Designing a Small Binder for an Enterobacterial Oxidoreductase

A methionine projects from a strand of the target, with a cysteine and a phenylalanine close by. It lies within a broad, largely nonpolar site on an NAD-binding oxidoreductase from the Enterobacteriaceae, the protein for which this 65-residue minibinder is designed. All structures and outcomes described here are computed predictions, and none comes from an experiment.

Target sequence: MGTRLRIGVVGLGSIAQKAWLPVLGAAESWTLQAAWSPGKEKALRICETWRMPYADSLDALAAQCDAVFVHTSTASHYEVVNPLLNAGVHVCVDKPLADKLSEAETLVELAARRRLTLMVGF

Starting binder sequence: QFFAVKDGDGRILRLFLTVVDDLVPFFRRRIKDDDDDDDAEDDKEILRELEDMRAFLAEQLRESQ

The methionine is target M119. The binder lays a short strand alongside it, pairing backbone to backbone with target L118 and V120. A loop then leads into the binder's first helix, which runs across target L5, W30, F69 and W20, while the second helix covers target M119, F122 and K95. Each mutant is compared with the parent sequence, meaning the best design found up to that point.

1. M53→F is predicted to bind more strongly than the parent sequence. In the binder's second helix, M53 rests against target M119, G121 and F122. The phenylalanine keeps these neighbors and also reaches target C92. The binder's strand gains contacts too, with F2 meeting target K95, A4 meeting M119 and V5 meeting L118, although binder F26 loses touch with target K18. A broad, rigid ring probably fills this nonpolar hollow more completely than a flexible methionine does. The mutant becomes the parent sequence.

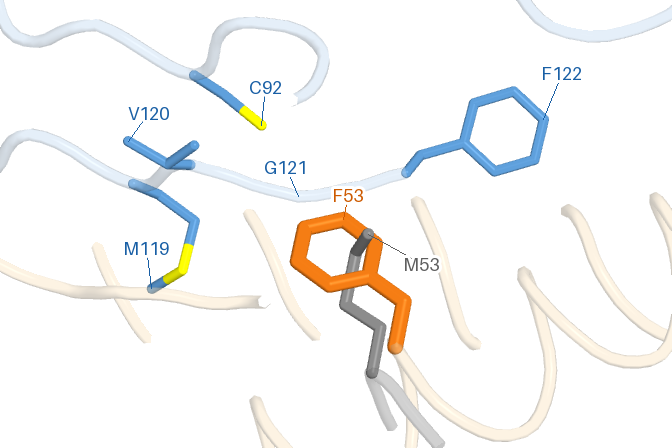
M53→F beside target C92, M119, G121 and F122, with the old side chain in gray, the new one in orange and the target's residues in blue. In every panel, a dashed line is a polar contact in that particular model; the text counts only contacts that most of the models share.

2. Introduced into this binder, D7→G/G8→D is a predicted improvement for binding. Both positions lie in the loop after the binder's strand. D7 lies against target H90 and L116 and hydrogen-bonds to T117, whereas G7 keeps only a backbone hydrogen bond to T117. Position 8, which has no lasting contact as glycine, now leans on target R115 and forms both a salt bridge and a backbone hydrogen bond with it. The new hold on R115 may outweigh what is given up, but the gain cannot be assigned to either substitution alone. Both are carried forward.

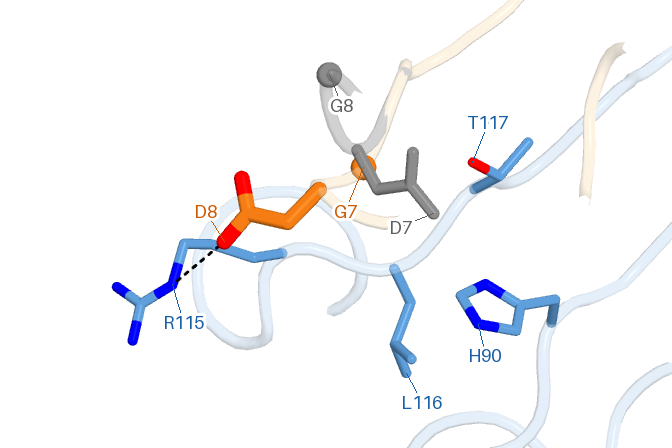
D7→G/G8→D with target H90, R115, L116 and T117.

3. The D8→G/D34→A mutant is expected to bind the target less well. Returning binder position 8 to glycine removes all of its interactions with target R115, and binder F2 also leaves target K95, while binder F26 regains target K18. Position 34, in a later loop, has no persistent target contact as either aspartate or alanine. The loss at R115 is therefore the likelier cause, though an indirect effect of D34→A cannot be excluded. The parent sequence is retained.

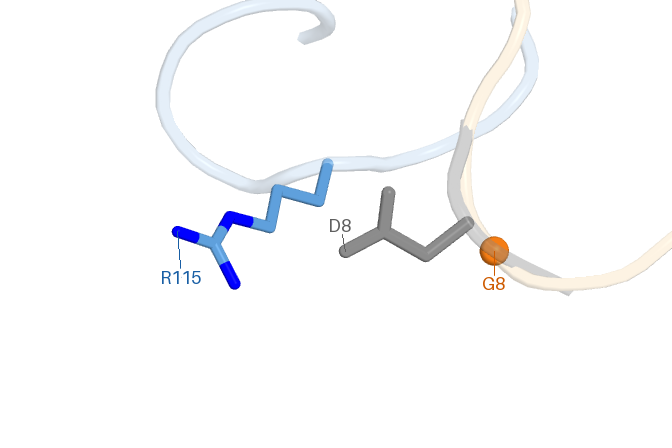
D8→G next to target R115.

4. Under L23→N, the predicted affinity stays about where it is. L23, in the binder's first helix, makes nonpolar contact with target A19, W20 and V23. Asparagine stays against V23 and forms a hydrogen bond to the backbone of A19. Elsewhere, binder V20 picks up target W20 and binder D39 forms a salt bridge with target K18, while binder I12 and F26 lose target L5 and A19, respectively. These gains and losses seem to cancel, so a polar residue can be tolerated here if it finds a partner. The substitution is not adopted.

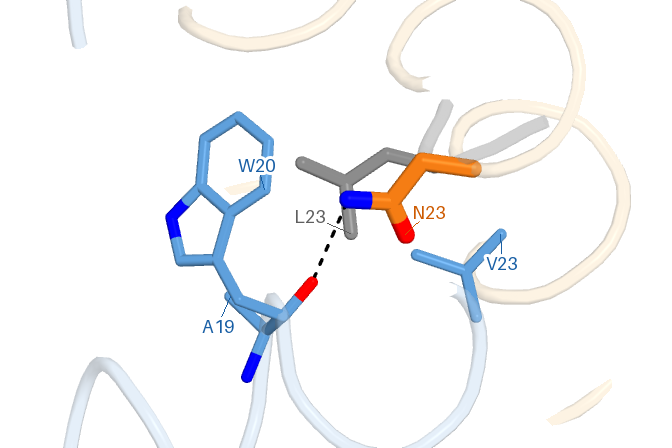
L23→N with target A19, W20 and V23.

5. Set against the parent sequence, L50→R is far weaker in predicted binding. L50 extends from the binder's second helix onto the ring of target F122. With arginine in its place, no reliable bound arrangement emerges, so the new contacts cannot be described. A plausible explanation is that a charged group is costly to bury against this nonpolar surface, and target K18 and K95 in the surrounding area would offer it no compensating negative charge. Leucine stays.

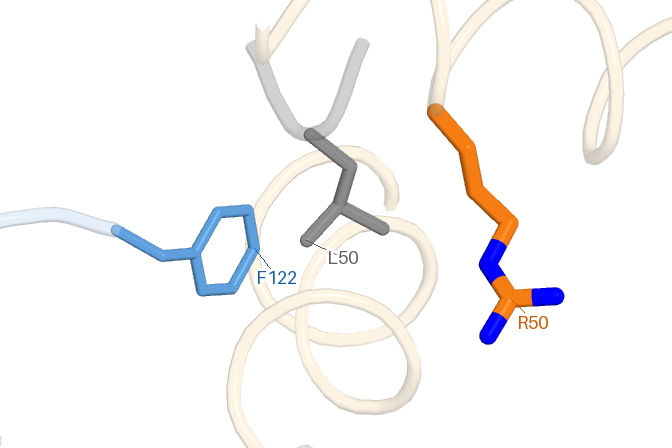
L50→R near target F122, with the mutant superimposed on the pose of the parent sequence.

6. The pair T18→F/F56→N is a large setback for predicted binding. In the binder's first helix, position 18 touches target W30 whether it is threonine or phenylalanine. In the second helix, F56 covers target M119, and asparagine gives up that contact. The binder's strand also shifts: F2 leaves target K95 and G121 and bonds to the backbone of V120, while F3 leaves V108 for T117 and M119. Uncovering the methionine is a reasonable suspect, but the bulkier residue 18 may also contribute, and neither is tested alone. Both are discarded.

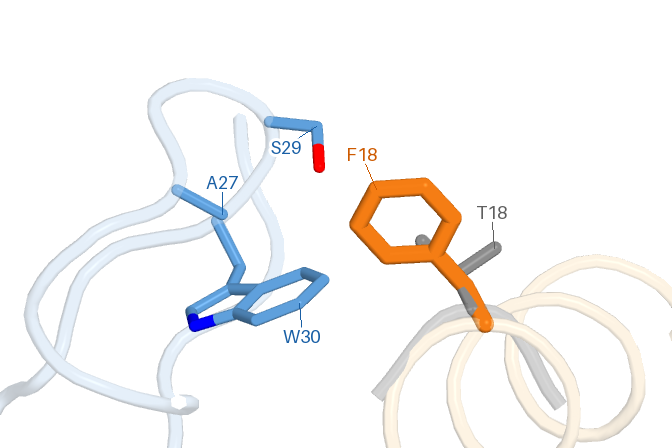
T18→F with target A27, S29 and W30.

7. The E49→D mutant is predicted to bind the target about as well as the parent sequence. E49, in the binder's second helix, forms a salt bridge with target K95 and lies against F122. Aspartate is shorter by one methylene group but preserves both interactions. The flexible lysine can presumably adjust to meet either carboxylate. With nothing gained, the parent sequence keeps its glutamate.

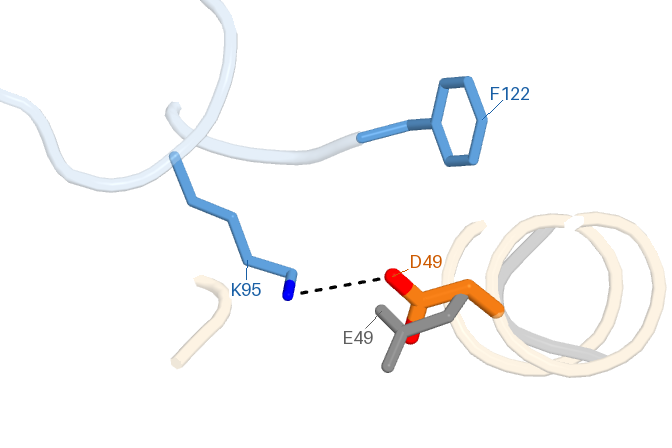
E49→D with target K95 and F122.

8. With A4→I/E49→D, the computed affinity falls. A4, on the binder's strand, touches target M119, and isoleucine adds a contact with T117. Around it, however, binder F53 loses target C92, F56 loses M119 and F2 loses K95, while D49 now only grazes K95 and F122. Because E49→D alone is neutral, the decline points to the isoleucine, either by itself or in combination with the shorter acid. Its branched side chain may wedge the second helix away from the target. Neither substitution is kept.

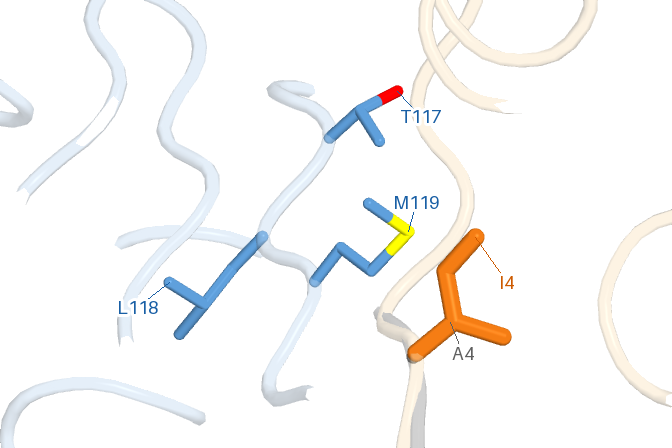
A4→I with target T117, L118 and M119.

9. F16→A gives weaker predicted binding than the parent sequence. From the binder's first helix, F16 reaches into a pocket formed by target F69, V91, C92, T117 and M119. Alanine touches only M119. Binder L15 now meets target F69, but binder A4 and F53 both lose M119. Removing the ring probably leaves a cavity in the middle of the interface that its neighbors cannot fill. Phenylalanine is retained.

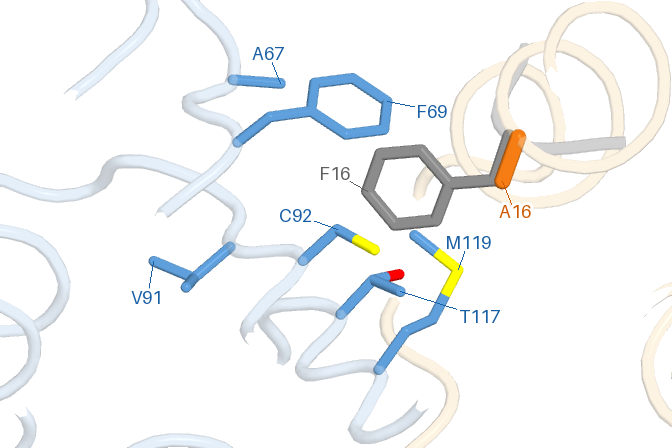
F16→A among target F69, V91, C92, T117 and M119.

10. Introduced into the binder's loop, G7→K is a severe setback for modelled binding. G7 makes a backbone hydrogen bond to target T117, whereas lysine scarcely reaches that residue. The disturbance spreads to both sides, as binder V5 loses its side-chain contact with target L118 and D8 loses its backbone bond to R115. Binder F2 also parts from target K95. The loop apparently has little room for a long side chain, and a positive charge close to target R115 may add to the cost. Glycine stays.

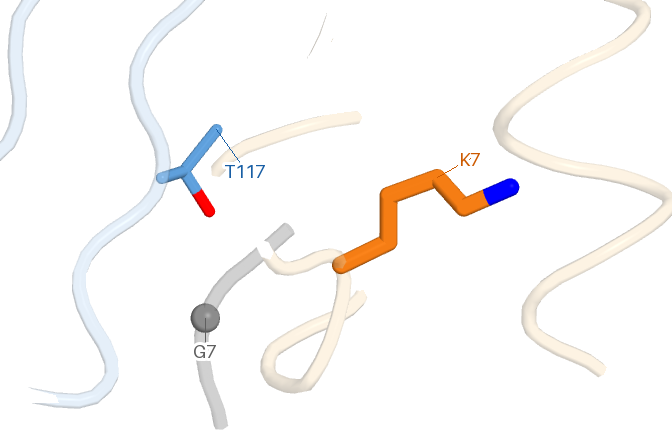
G7→K near target T117, with the parent binder superimposed on the pose of the mutant.

11. For the D8→S mutant, the prediction is much the same binding as before. Serine cannot form the salt bridge that binder D8 makes with target R115, but it still rests against the arginine and keeps the backbone hydrogen bond. This refines the reading of mutant 3, in which glycine loses all of these interactions. The backbone bond and close fit seem to matter more than the charge pair, as is common where a salt bridge is exposed to water. The parent sequence is unchanged.

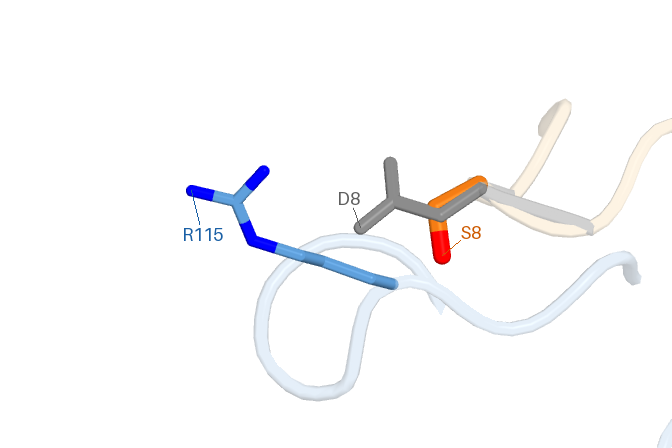
D8→S next to target R115.

12. Under R11→I, the predicted affinity moves downward. R11 sits near the start of the binder's first helix and lies against target L5. Isoleucine, although nonpolar, hardly meets that leucine, and the backbone bond between binder D8 and target R115 disappears. The long aliphatic stem of arginine probably supplies a reach that the shorter, branched residue lacks, and it may also help steady the preceding loop. Arginine is kept.

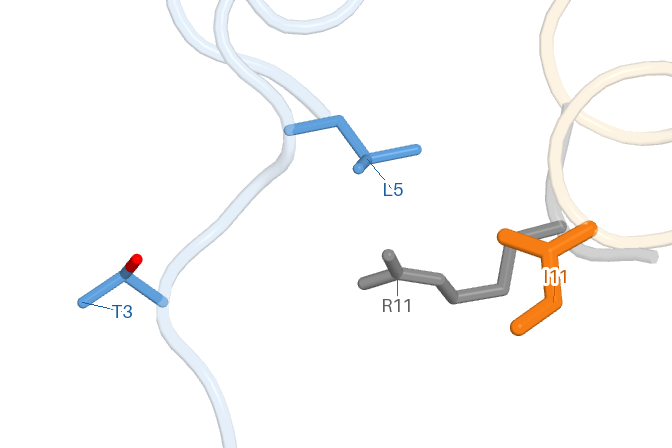
R11→I with target T3 and L5.

13. Compared with the parent sequence, E49→Y is weaker in modelled binding. Tyrosine at this position of the binder's second helix still touches target K95, but the salt bridge and the contact with target F122 are gone. Binder F2 loses K95 as well. Taken with the neutral result for aspartate, this suggests that the position is best served by a carboxylate, for which an aromatic ring is a poor replacement. The mutant is set aside.

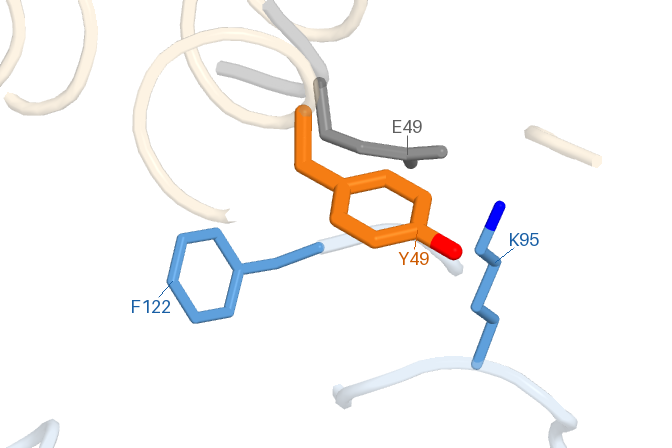
E49→Y with target K95 and F122.

14. Placed in the binder's strand, A4→S/V5→E is predicted to be a major setback. V5 nestles among target V108, A111, A112 and L118 and pairs with the backbone of L118. Glutamate abandons this nonpolar pocket for target R115, while S4 leaves M119 and only brushes L116 and T117. The strand slips by two residues, so that binder Q1 pairs with target V120 and F3 with L118. The cost of burying a charge at position 5 would explain the slip, although the serine's share is not separated out. Neither substitution is carried forward.

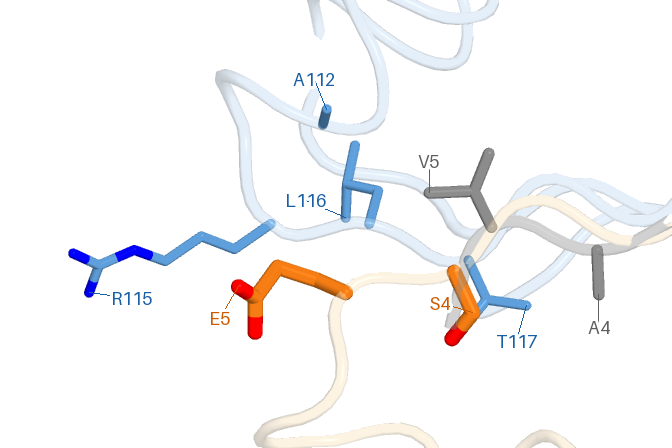
A4→S/V5→E with target A112, R115, L116 and T117, with the parent binder superimposed on the pose of the mutant.

15. The G7→Y mutant is expected to bind the target far less well. Tyrosine finds contacts of its own on target A112 and R115, but the backbone hydrogen bond to T117 is lost. Binder D8 loses its backbone bond and close fit with R115, and binder V5 no longer rests on target L118. Since uncharged tyrosine does much the same damage as lysine, bulk is the likely common cause. The new contacts do not appear to repay the displacement of the loop, and glycine remains.

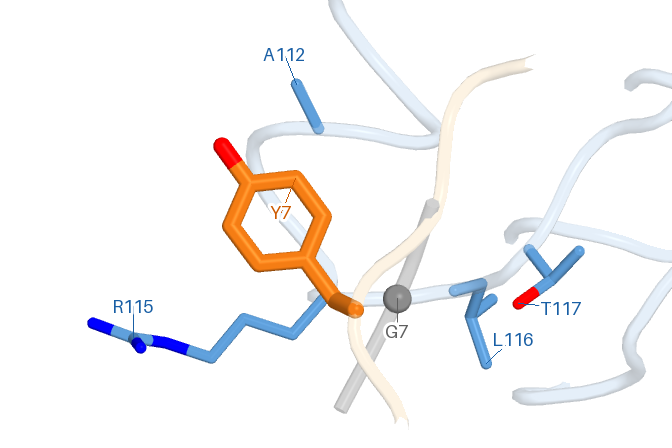
G7→Y with target A112, R115, L116 and T117.

16. With F16→P, the computed affinity drops sharply. Like alanine, proline keeps only target M119 out of the pocket that binder F16 fills. The effects extend along the first helix, where binder V19 trades target F69 for V23, L23 loses W20 and F26 loses A19. Proline lacks the amide hydrogen needed for helical hydrogen bonding, so it probably distorts the helix as well as emptying the pocket. This would explain a larger penalty than that of alanine. The parent sequence stands.

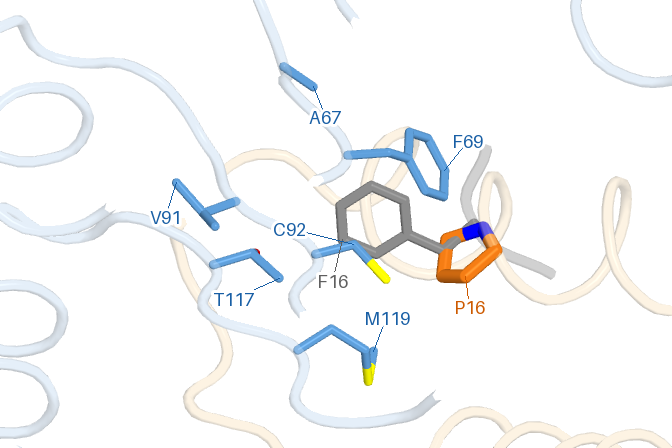
F16→P among target F69, V91, C92, T117 and M119.

17. L50→F is stronger than the parent sequence in predicted binding. From the binder's second helix, leucine reaches only target F122, whereas phenylalanine spans F122, I15, A19 and W20. Binder V20 also gains target W20, while binder F26 loses target A19. The ring appears to fill a nonpolar space that leucine leaves partly empty, which suggests that the difficulty with arginine lies in its charge more than its size. This substitution is adopted.

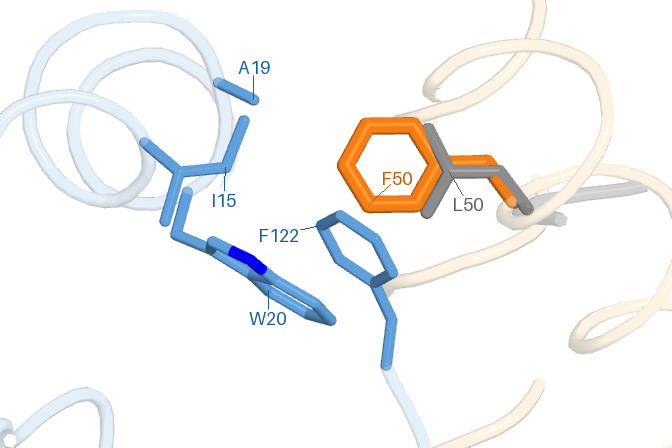
L50→F with target I15, A19, W20 and F122.

The best design overall is mutant 17, which carries D7→G/G8→D/L50→F/M53→F. It is predicted to bind far better than the starting design, and its interface is modelled with confidence.

Final binder sequence: QFFAVKGDDGRILRLFLTVVDDLVPFFRRRIKDDDDDDDAEDDKEILREFEDFRAFLAEQLRESQ

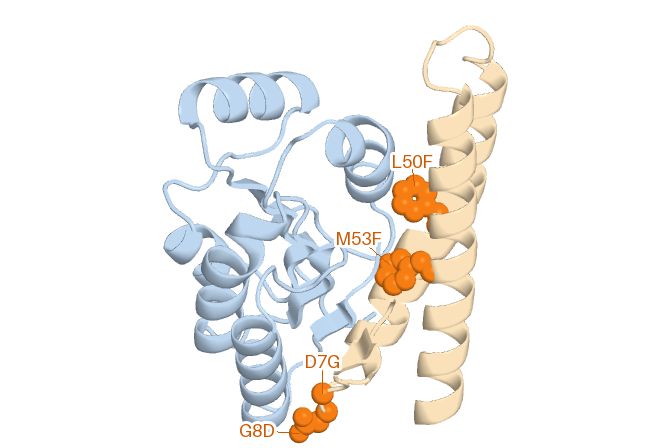
The whole final complex, with the target in pale blue, the binder in pale orange and the side chains that differ from the start as orange spheres.

For this target, the predictions favor an aromatic core in the interface. Binder F16 fills the pocket at target F69 and C92, F53 covers M119 and G121, and F50 bridges F122 and W20. Beside this core they favor a strand paired with target L118 and V120, with a small residue at binder position 4 and, probably, a nonpolar one at position 5. The following loop does best with glycine at 7 and with aspartate or serine at 8 to hold the backbone of target R115. At the edges, the models prefer the long arginine at binder position 11 and an acid at 49 facing target K95, while position 23 accepts either leucine or asparagine. They disfavor bulk at 7, a positive charge at 50, and alanine or especially proline at 16. On the less certain evidence of paired substitutions, they also argue against a charge at 5, glycine at 8, and removing the ring of binder F56 from target M119.